The target is thioredoxin from Candidatus Melainabacteria bacterium.

Target sequence: MYNIFMITKLDEKNFDEYTKSGLKVVEFFAEWCGYCKMQKPILEEMEKVNIGQIDAEKSPSIARKFNINGFPTMIIMKNGSEVDRLVGFHSKYDIMSVVMKYLK

Starting antibody Fv, numbered sequentially along each chain: VH: QVQLVQSGAEVKKPGASVKVSCKASGYTFTNSITHWVRQAPGQGLEWMGWIDFKFDETNYAQKFQGRVTMTRDTSISTAYMELSRLRSDDTAVYYCARDLPDSTPYWMRAANYWGQGTLVTVSS VL: DIQMTQSPSSLSASVGDRVTITCRASQSVISALNWYQQKPGKAPKLLIYAASKLQSGVPSRFSGSGSGTDFTLTISSLQPEDFATYYCQQTFFKHGTFGQGTKVEIK

Modelled complex:
Amino acid sequence: MYNIFMITKLDEKNFDEYTKSGLKVVEFFAEWCGYCKMQKPILEEMEKVNIGQIDAEKSPSIARKFNINGFPTMIIMKNGSEVDRLVGFHSKYDIMSVVMKYLK
Amino acid sequence: QVQLVQSGAEVKKPGASVKVSCKASGYTFTNSITHWVRQAPGQGLEWMGWIDFKFDETNYAQKFQGRVTMTRDTSISTAYMELSRLRSDDTAVYYCARDLPDSTPYWMRAANYWGQGTLVTVSS
Amino acid sequence: DIQMTQSPSSLSASVGDRVTITCRASQSVISALNWYQQKPGKAPKLLIYAASKLQSGVPSRFSGSGSGTDFTLTISSLQPEDFATYYCQQTFFKHGTFGQGTKVEIK
Repeated sequence: MYNIFMITKLDEKNFDEYTKSGLKVVEFFAEWCGYCKMQKPILEEMEKVNIGQIDAEKSPSIARKFNINGFPTMIIMKNGSEVDRLVGFHSKYDIMSVVMKYLK
Repeated sequence: QVQLVQSGAEVKKPGASVKVSCKASGYTFTNSITHWVRQAPGQGLEWMGWIDFKFDETNYAQKFQGRVTMTRDTSISTAYMELSRLRSDDTAVYYCARDLPDSTPYWMRAANYWGQGTLVTVSS
Repeated sequence: DIQMTQSPSSLSASVGDRVTITCRASQSVISALNWYQQKPGKAPKLLIYAASKLQSGVPSRFSGSGSGTDFTLTISSLQPEDFATYYCQQTFFKHGTFGQGTKVEIK
């Protein structure tokens, strides 16, 4: 049986439950952000990593919690805590390189 | 050497339209956001909208929705703002401005390079 | 729509004074807050972006602080060339809203 890695849409209702366990990549985006649109197909191609996406305009309190000041920003979450972040557009290899630091 | 050179002052009657041009040089025009901002005499800055040339998107302030159109001609590195159904309270200096340089792979929108402004007078 | 309110609307100050201008957003804009300076007959000039980042070529006497809804522009020692109108602008939401401006005049 193979694992299917899908992008989870996040908001205030499911953010805590999604991020409280495991290793997650959480992308903060804005709908007006062109680099965020370019990032999306790269995230959809990612394998072996769980990815959540959250619209910072629709969930500003969560974006404030993580001090998001540019888009896109990917927060690497391990068991409910931020352990790293990537600011701006990144290749699949860049993202995976950072994620690999936290696999154990 | 980023430069934004705008078209000259215009006098219009109520009900007419105006189209202001903004010719860009010294940067990659197709990879930037251009803002349009106006300022009525003695008043503050009023954001009208922006056009993203790379991703072919526009966003207008609600106040101008339905009256403003922002376009571009990439072959001559020129942005345009057209405001229709002019009223006397549309008398203002109209500015184009470019976002911070696209050398970073993320957006923190801030208008760093401004045109000289175009006075549009709508006589009653 | 988000509203940006500056205080004060105007102030009088002397060369060498410490000047503080505030900007309040009706909703959190996190750190997506810019400050501009405008002199009569001139286009605005960007001073501060992302709440606290100084734009290249801007003197270090200018500083920005704050996050969320409350932001401050500080001029540590006012110079003759600093008499101008100052605007805050949020760029967190789709529409980039300006505050109404603060005029800094010579006392």

The structures and binding effects described here are a model's predictions, plausible perhaps, but never measured.

## Design 1

Heavy-chain D52L and E57Q with light-chain F92S were predicted to destabilize the complex greatly relative to the starting design. No reliable binding pose emerged. Heavy-chain D52 had made no lasting contact, but E57 in CDR-H2 had formed a salt bridge with target K37, which neutral glutamine cannot do. Light-chain F92 in CDR-L3 had covered target A56, E57, P60 and F71, a patch probably too broad for serine.

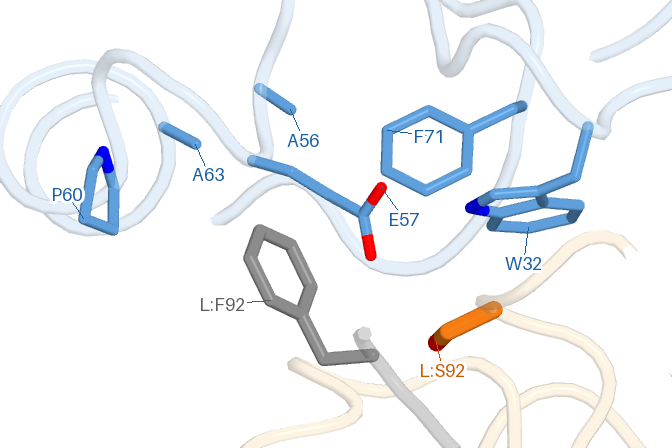
Light-chain F92S near target A56, E57, P60 and F71, with the old side chain gray, the new one orange and target residues blue. Each close-up shows one of several predicted models, with close polar atoms joined by dashes; the text follows the consensus of the predictions, so the two can differ.

## Design 2

Pairing heavy-chain E57W with light-chain F92P was also predicted to destabilize the complex severely, leaving its geometry uncertain. Tryptophan offered target K37 no opposite charge, while proline removed an aromatic ring and constrained the CDR-L3 backbone. Either could have been responsible.

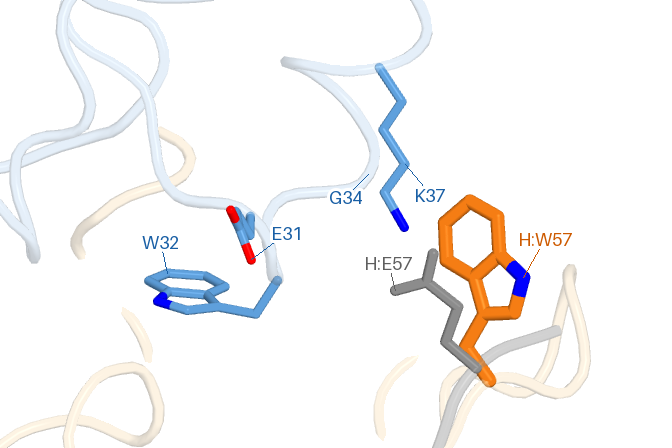
Heavy-chain E57W near target W32, G34 and K37, overlaid on the earlier design's pose.

## Design 3

With heavy-chain K54R and light-chain I30D, the prediction was a much less stable complex, and the antibody could not be placed with confidence. Heavy-chain K54 had only grazed target Y35, and arginine kept its charge. Light-chain I30 in CDR-L1 had rested against target helix residues A63 and R64. Although aspartate might seem a good partner for that arginine, the contact may depend on nonpolar packing.

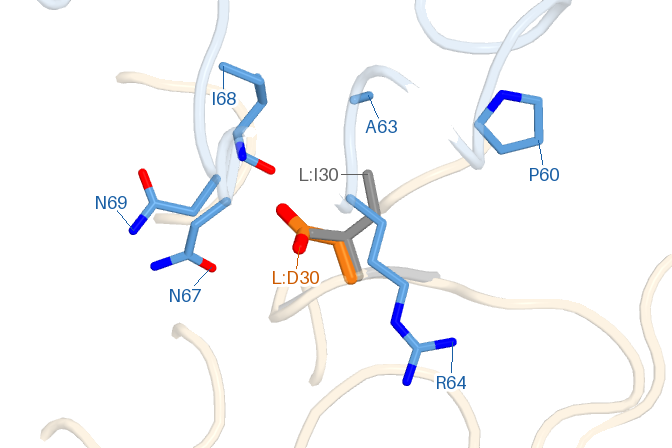
Light-chain I30D near target P60, A63 and R64, overlaid on the earlier design's pose.

## Design 4

Light-chain F92I and K94R were predicted to destabilize the complex sharply, with no dependable pose. Isoleucine is hydrophobic but lacks the flat ring that had met target P60 and F71. Light-chain K94 had lain against target W32 and hydrogen-bonded through its backbone to target E57. Preserving hydrophobicity and charge was apparently not enough, so shape may matter here.

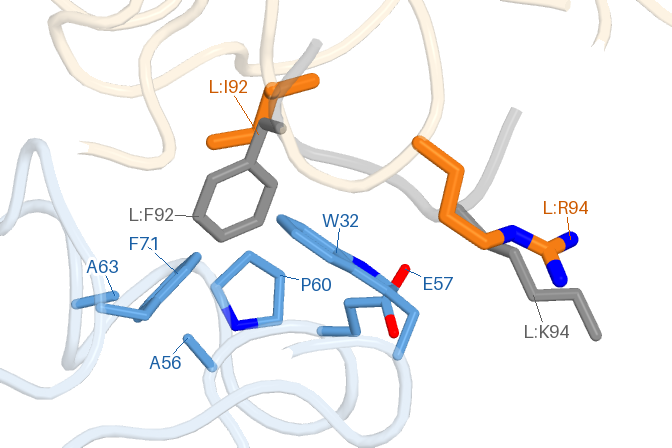
Light-chain F92I and K94R near target W32, E57, P60 and F71.

## Design 5

Heavy-chain M108R and light-chain A32F were predicted to stabilize the complex, and this became the best design so far. Light-chain A32 had made no consistent contact, whereas phenylalanine reached target I68, N69, G70 and F71. Filling space beside this loop plausibly explained the gain, though the substitutions were not tested separately. Heavy-chain R108 gave up methionine's contact with target N69, and heavy-chain E57 lost its packing against target K37 while keeping the salt bridge.

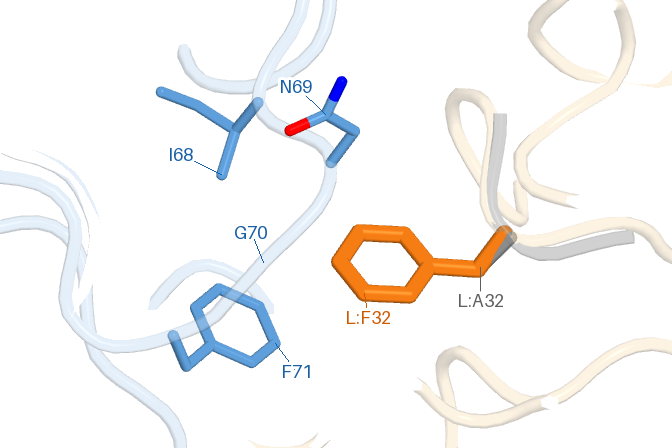
Light-chain A32F beside target I68, N69, G70 and F71.

## Design 6

Against the best design so far, heavy-chain R109S with light-chain F32P was predicted to destabilize the complex greatly. The pose became unreliable. Heavy-chain R109 had no persistent target contact at this stage, so suspicion fell more on the proline, which removed the newly gained ring and may have distorted CDR-L1.

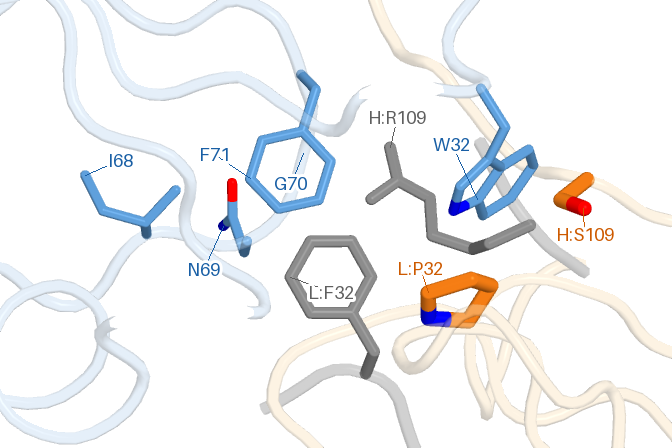
Light-chain F32P and heavy-chain R109S near target W32, N69 and F71.

## Design 7

Heavy-chain Y106F and light-chain S31L left predicted stability essentially unchanged and were not kept. In CDR-H3, tyrosine had contacted target G88, while phenylalanine only brushed target Y35 and F71. Light-chain position 31 exchanged a hydrogen bond to target N67 for packing against N67 and N69. Either these contacts mattered little or the changes offset one another.

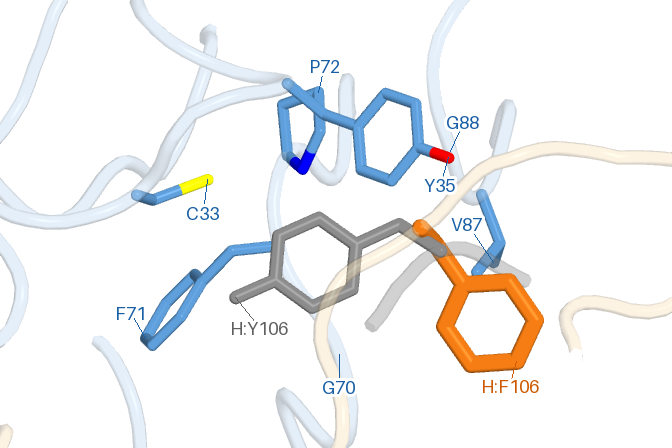
Heavy-chain Y106F near target Y35, F71 and G88.

## Design 8

A large predicted destabilization followed heavy-chain P105I and light-chain F92R, and no credible pose was found. Heavy-chain P105 had made only glancing contact with target G88, though it may have shaped CDR-H3. Light-chain F92 had lain against target A56, E57 and F71. Arginine could in principle pair with that glutamate, but probably suited the nonpolar neighbors poorly.

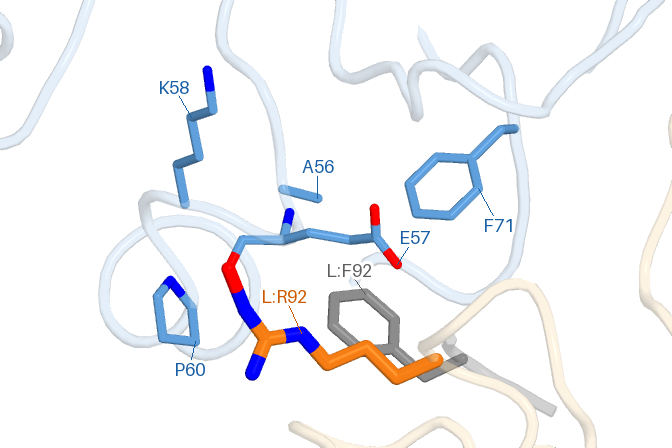
Light-chain F92R near target A56, E57, P60 and F71.

## Design 9

Heavy-chain F55R and E57I were predicted to destabilize the complex heavily, leaving the binding mode unresolved. Both sites had faced one target helix, with F55 against G34, Y35 and M38, and E57 paired with K37. Removing the acid and adding arginine made CDR-H2 more positive near that lysine, which may have compounded the loss of the ring.

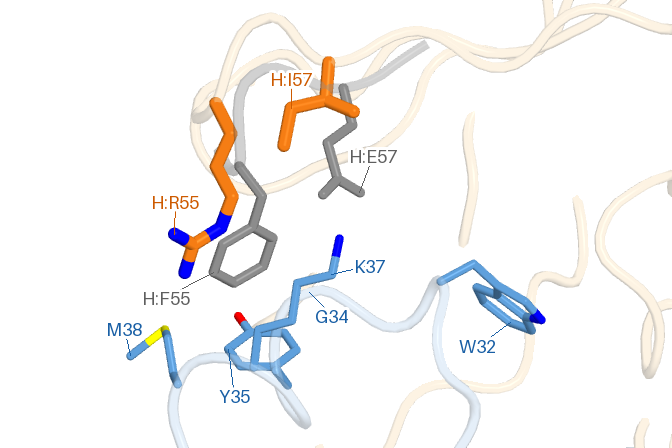
Heavy-chain F55R and E57I near target G34, Y35, K37 and M38, overlaid on the earlier design's pose.

## Design 10

Light-chain I30V and T91S were predicted to stabilize the complex greatly, giving a new best design so far. Valine kept the contacts with target A63 and R64 and added P60, while serine lost threonine's faint contact with target W32. Elsewhere, light-chain F92 regained target P60, and heavy-chain W107 gained target G34 and Y35. Trimming these side chains may have let the antibody settle closer, although neither can be credited alone.

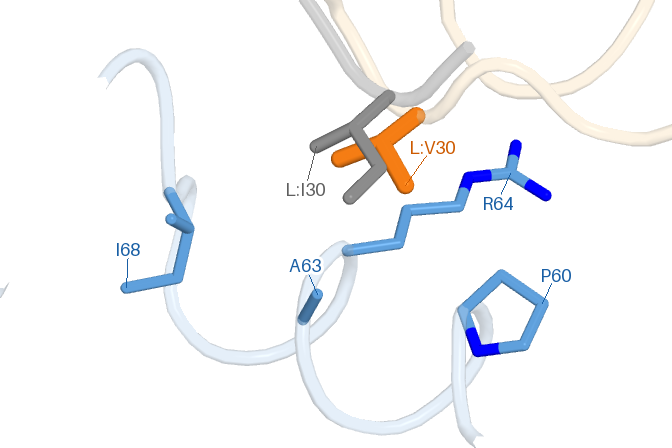
Light-chain I30V beside target P60, A63 and R64.

## Design 11

Heavy-chain T104G, P105G and W107E were predicted to stabilize the complex by a wide margin, and all were carried forward. Threonine had only skimmed target V87, whereas G104 formed a backbone hydrogen bond with target F89. G105 retained proline's backbone bond to F89 but lost its contact with target Y35.

Heavy-chain E107 kept tryptophan's backbone bond to target F71, lay against C33 and Y35, and hydrogen-bonded to the backbone of G34 and Y35. Those residues begin a helix, where exposed amide groups suit a carboxylate, and the flexible glycines may have helped it get there. Heavy-chain K54 and D102 also gained contacts with target Y35, and heavy-chain Y106 bonded to the backbone of target G70.

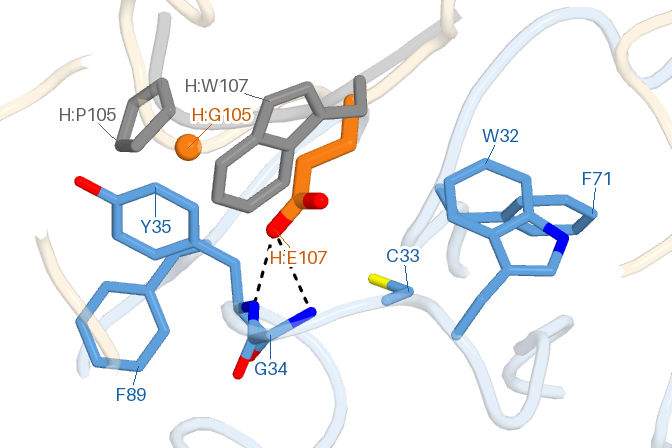
Heavy-chain W107E and P105G near target C33, G34, Y35, F71 and F89.

## Design 12

Heavy-chain E107W and R108Y were predicted to make the complex far less stable than the best design so far. Tryptophan still touched target Y35 and kept the backbone bond to F71, but lost the hydrogen bonds at the start of the helix. Heavy-chain R108 had by now bonded to both the side chain and backbone of target N69, which tyrosine merely leaned against. Both positions seemed to benefit from specific polar pairing over bulk.

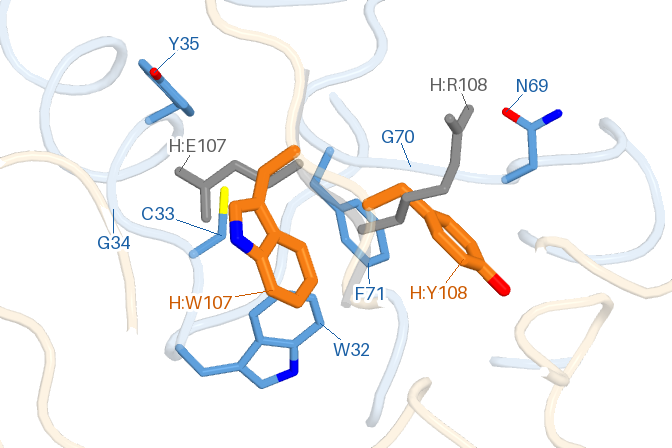
Heavy-chain E107W and R108Y near target G34, Y35, N69 and F71.

## Design 13

The combination of heavy-chain Y106F and R109I was predicted to destabilize the complex. Phenylalanine preserved the packing against target G70, F71, V87 and G88 but lost tyrosine's hydrogen bonds to N69 and G70. Those bonds had been absent when Y106F was tolerated in design 7, so the hydroxyl may have become useful only later. Isoleucine maintained the contact that heavy-chain R109 now made with target W32, but removed a charge and could also have contributed.

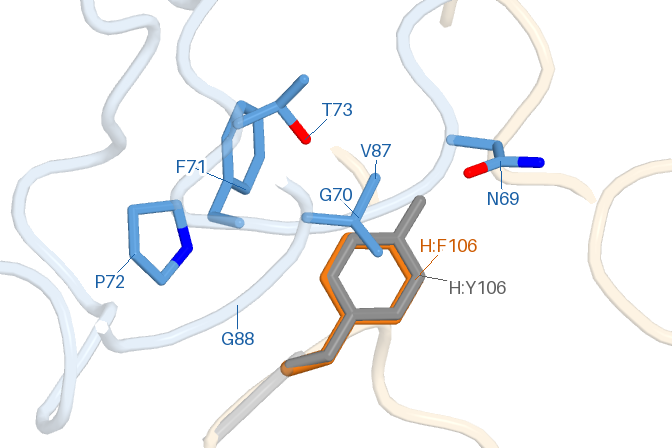
Heavy-chain Y106F near target N69, G70, F71, V87 and G88.

## Design 14

For heavy-chain E57Y and Y106S with light-chain V30I, the predicted destabilization was large. Heavy-chain Y57 lost the salt bridge and only grazed target E31 and K37. Heavy-chain S106 hardly reached the surface that tyrosine had filled and lost its hydrogen bonds. Light-chain I30 gave up target P60, and heavy-chain K54 and F55 lost target Y35, so the damage appeared widely spread.

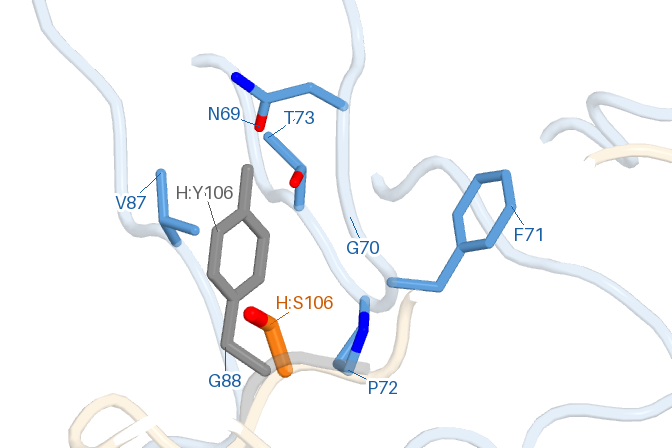
Heavy-chain Y106S near target N69, G70, F71, V87 and G88.

## Design 15

Heavy-chain R109Y with light-chain F32L and K94I was predicted to destabilize the complex strongly. Light-chain L32 reached target N69 and F71 but no longer I68 or G70. The other substitutions removed positive charges while retaining contact with target W32. Despite some gains elsewhere, heavy-chain E107 and R108 lost hydrogen bonds to the backbone of target G34 and N69, respectively, suggesting that CDR-H3 had shifted.

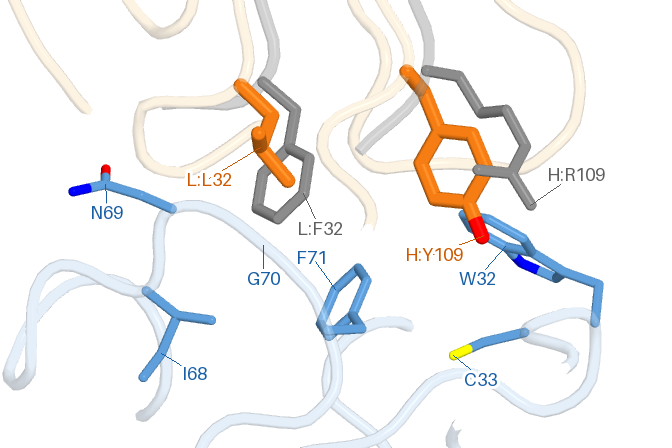
Light-chain F32L and heavy-chain R109Y near target W32, I68, N69, G70 and F71.

## Design 16

Heavy-chain F55Y and R109F brought a large predicted destabilization. Heavy-chain Y55 kept target G34 and M38 but contacted K37 in place of Y35, which heavy-chain K54 and D102 also lost. The added hydroxyl may have displaced CDR-H2. Heavy-chain F109 still met target W32, so its contacts did not reveal what replacing arginine cost.

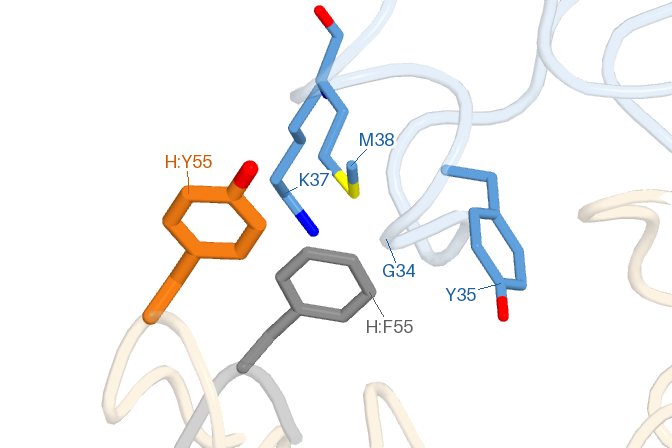
Heavy-chain F55Y beside target G34, Y35, K37 and M38.

## Design 17

Heavy-chain G104S and G105D were predicted to destabilize the complex considerably. Serine lost the backbone bond to target F89 and only brushed V87. Aspartate kept its backbone bond and touched target Y35 and F89, but heavy-chain K54 and F55 lost Y35. This stretch of CDR-H3 may need the close approach and backbone angles that glycine allows.

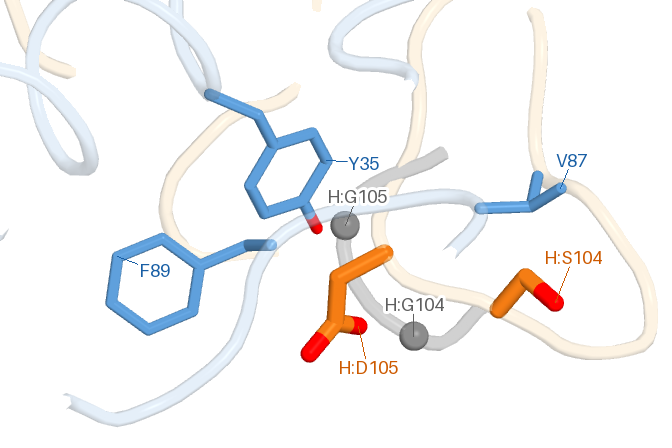
Heavy-chain G104S and G105D near target Y35, V87 and F89.

## Design 18

Heavy-chain Y106W with light-chain S91D and F92K was predicted to destabilize the complex severely, and no trustworthy pose remained. Tryptophan lacked the hydroxyl suited to target N69 and G70. Aspartate put a charge where serine had lightly touched target W32, and lysine removed the ring covering target A56, E57, P60 and F71. Their separate effects could not be distinguished.

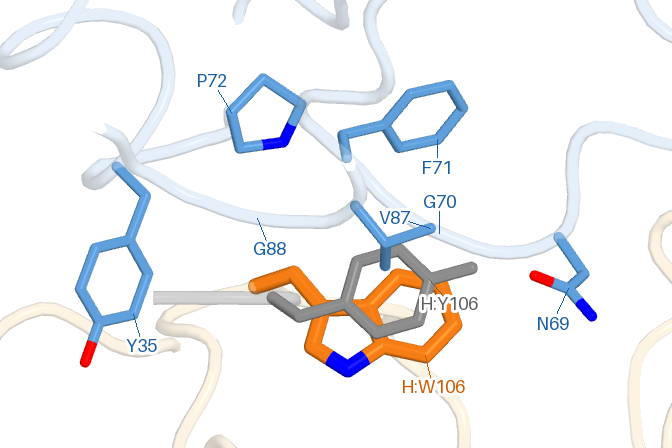
Heavy-chain Y106W near target N69, G70, F71, V87 and G88.

## What this target wants

Design 11 was the best overall, with a confidently modelled interface and far greater predicted stability than the starting complex. It carried heavy-chain T104G, P105G, W107E and M108R, and light-chain I30V, A32F and T91S.

Final sequence: VH: QVQLVQSGAEVKKPGASVKVSCKASGYTFTNSITHWVRQAPGQGLEWMGWIDFKFDETNYAQKFQGRVTMTRDTSISTAYMELSRLRSDDTAVYYCARDLPDSGGYERRAANYWGQGTLVTVSS VL: DIQMTQSPSSLSASVGDRVTITCRASQSVVSFLNWYQQKPGKAPKLLIYAASKLQSGVPSRFSGSGSGTDFTLTISSLQPEDFATYYCQQSFFKHGTFGQGTKVEIK

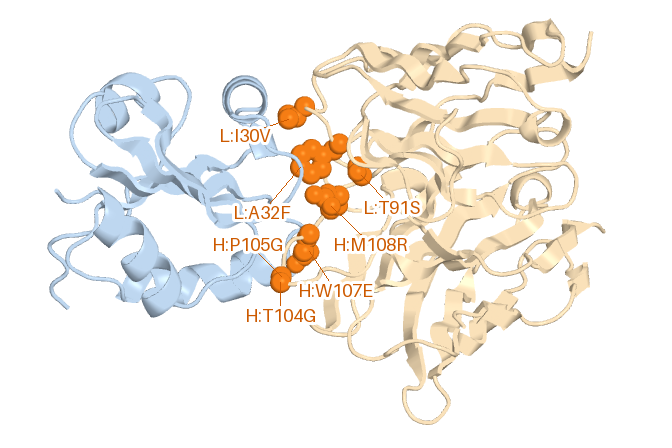
The final complex, with the target pale blue, the binder pale orange and side chains that differ from the start as orange spheres.

In the heavy chain, the predictions favored a flexible, polar CDR-H3: glycines at 104 and 105 beside target F89, glutamate at 107 against the backbone of target G34 and Y35, and tyrosine at 106 and arginine at 108 bonding to the target's N69–G70 loop. They also favored keeping heavy-chain R109 beside target W32, and, along the neighboring helix, heavy-chain K54 and F55 at target Y35 and heavy-chain E57 opposite target K37.

In the light chain, they favored phenylalanine at 32 against target I68 through F71, and at 92 against target A56, E57, P60 and F71. Compact side chains suited light-chain 30 and 91, as valine and serine, with light-chain K94 retained beside target W32.

The predictions argued against replacing either light-chain ring, removing the acid opposite target K37, putting a charge at light-chain 30, or enlarging the heavy-chain glycines. Because every design combined substitutions, these preferences remain inferences about individual positions.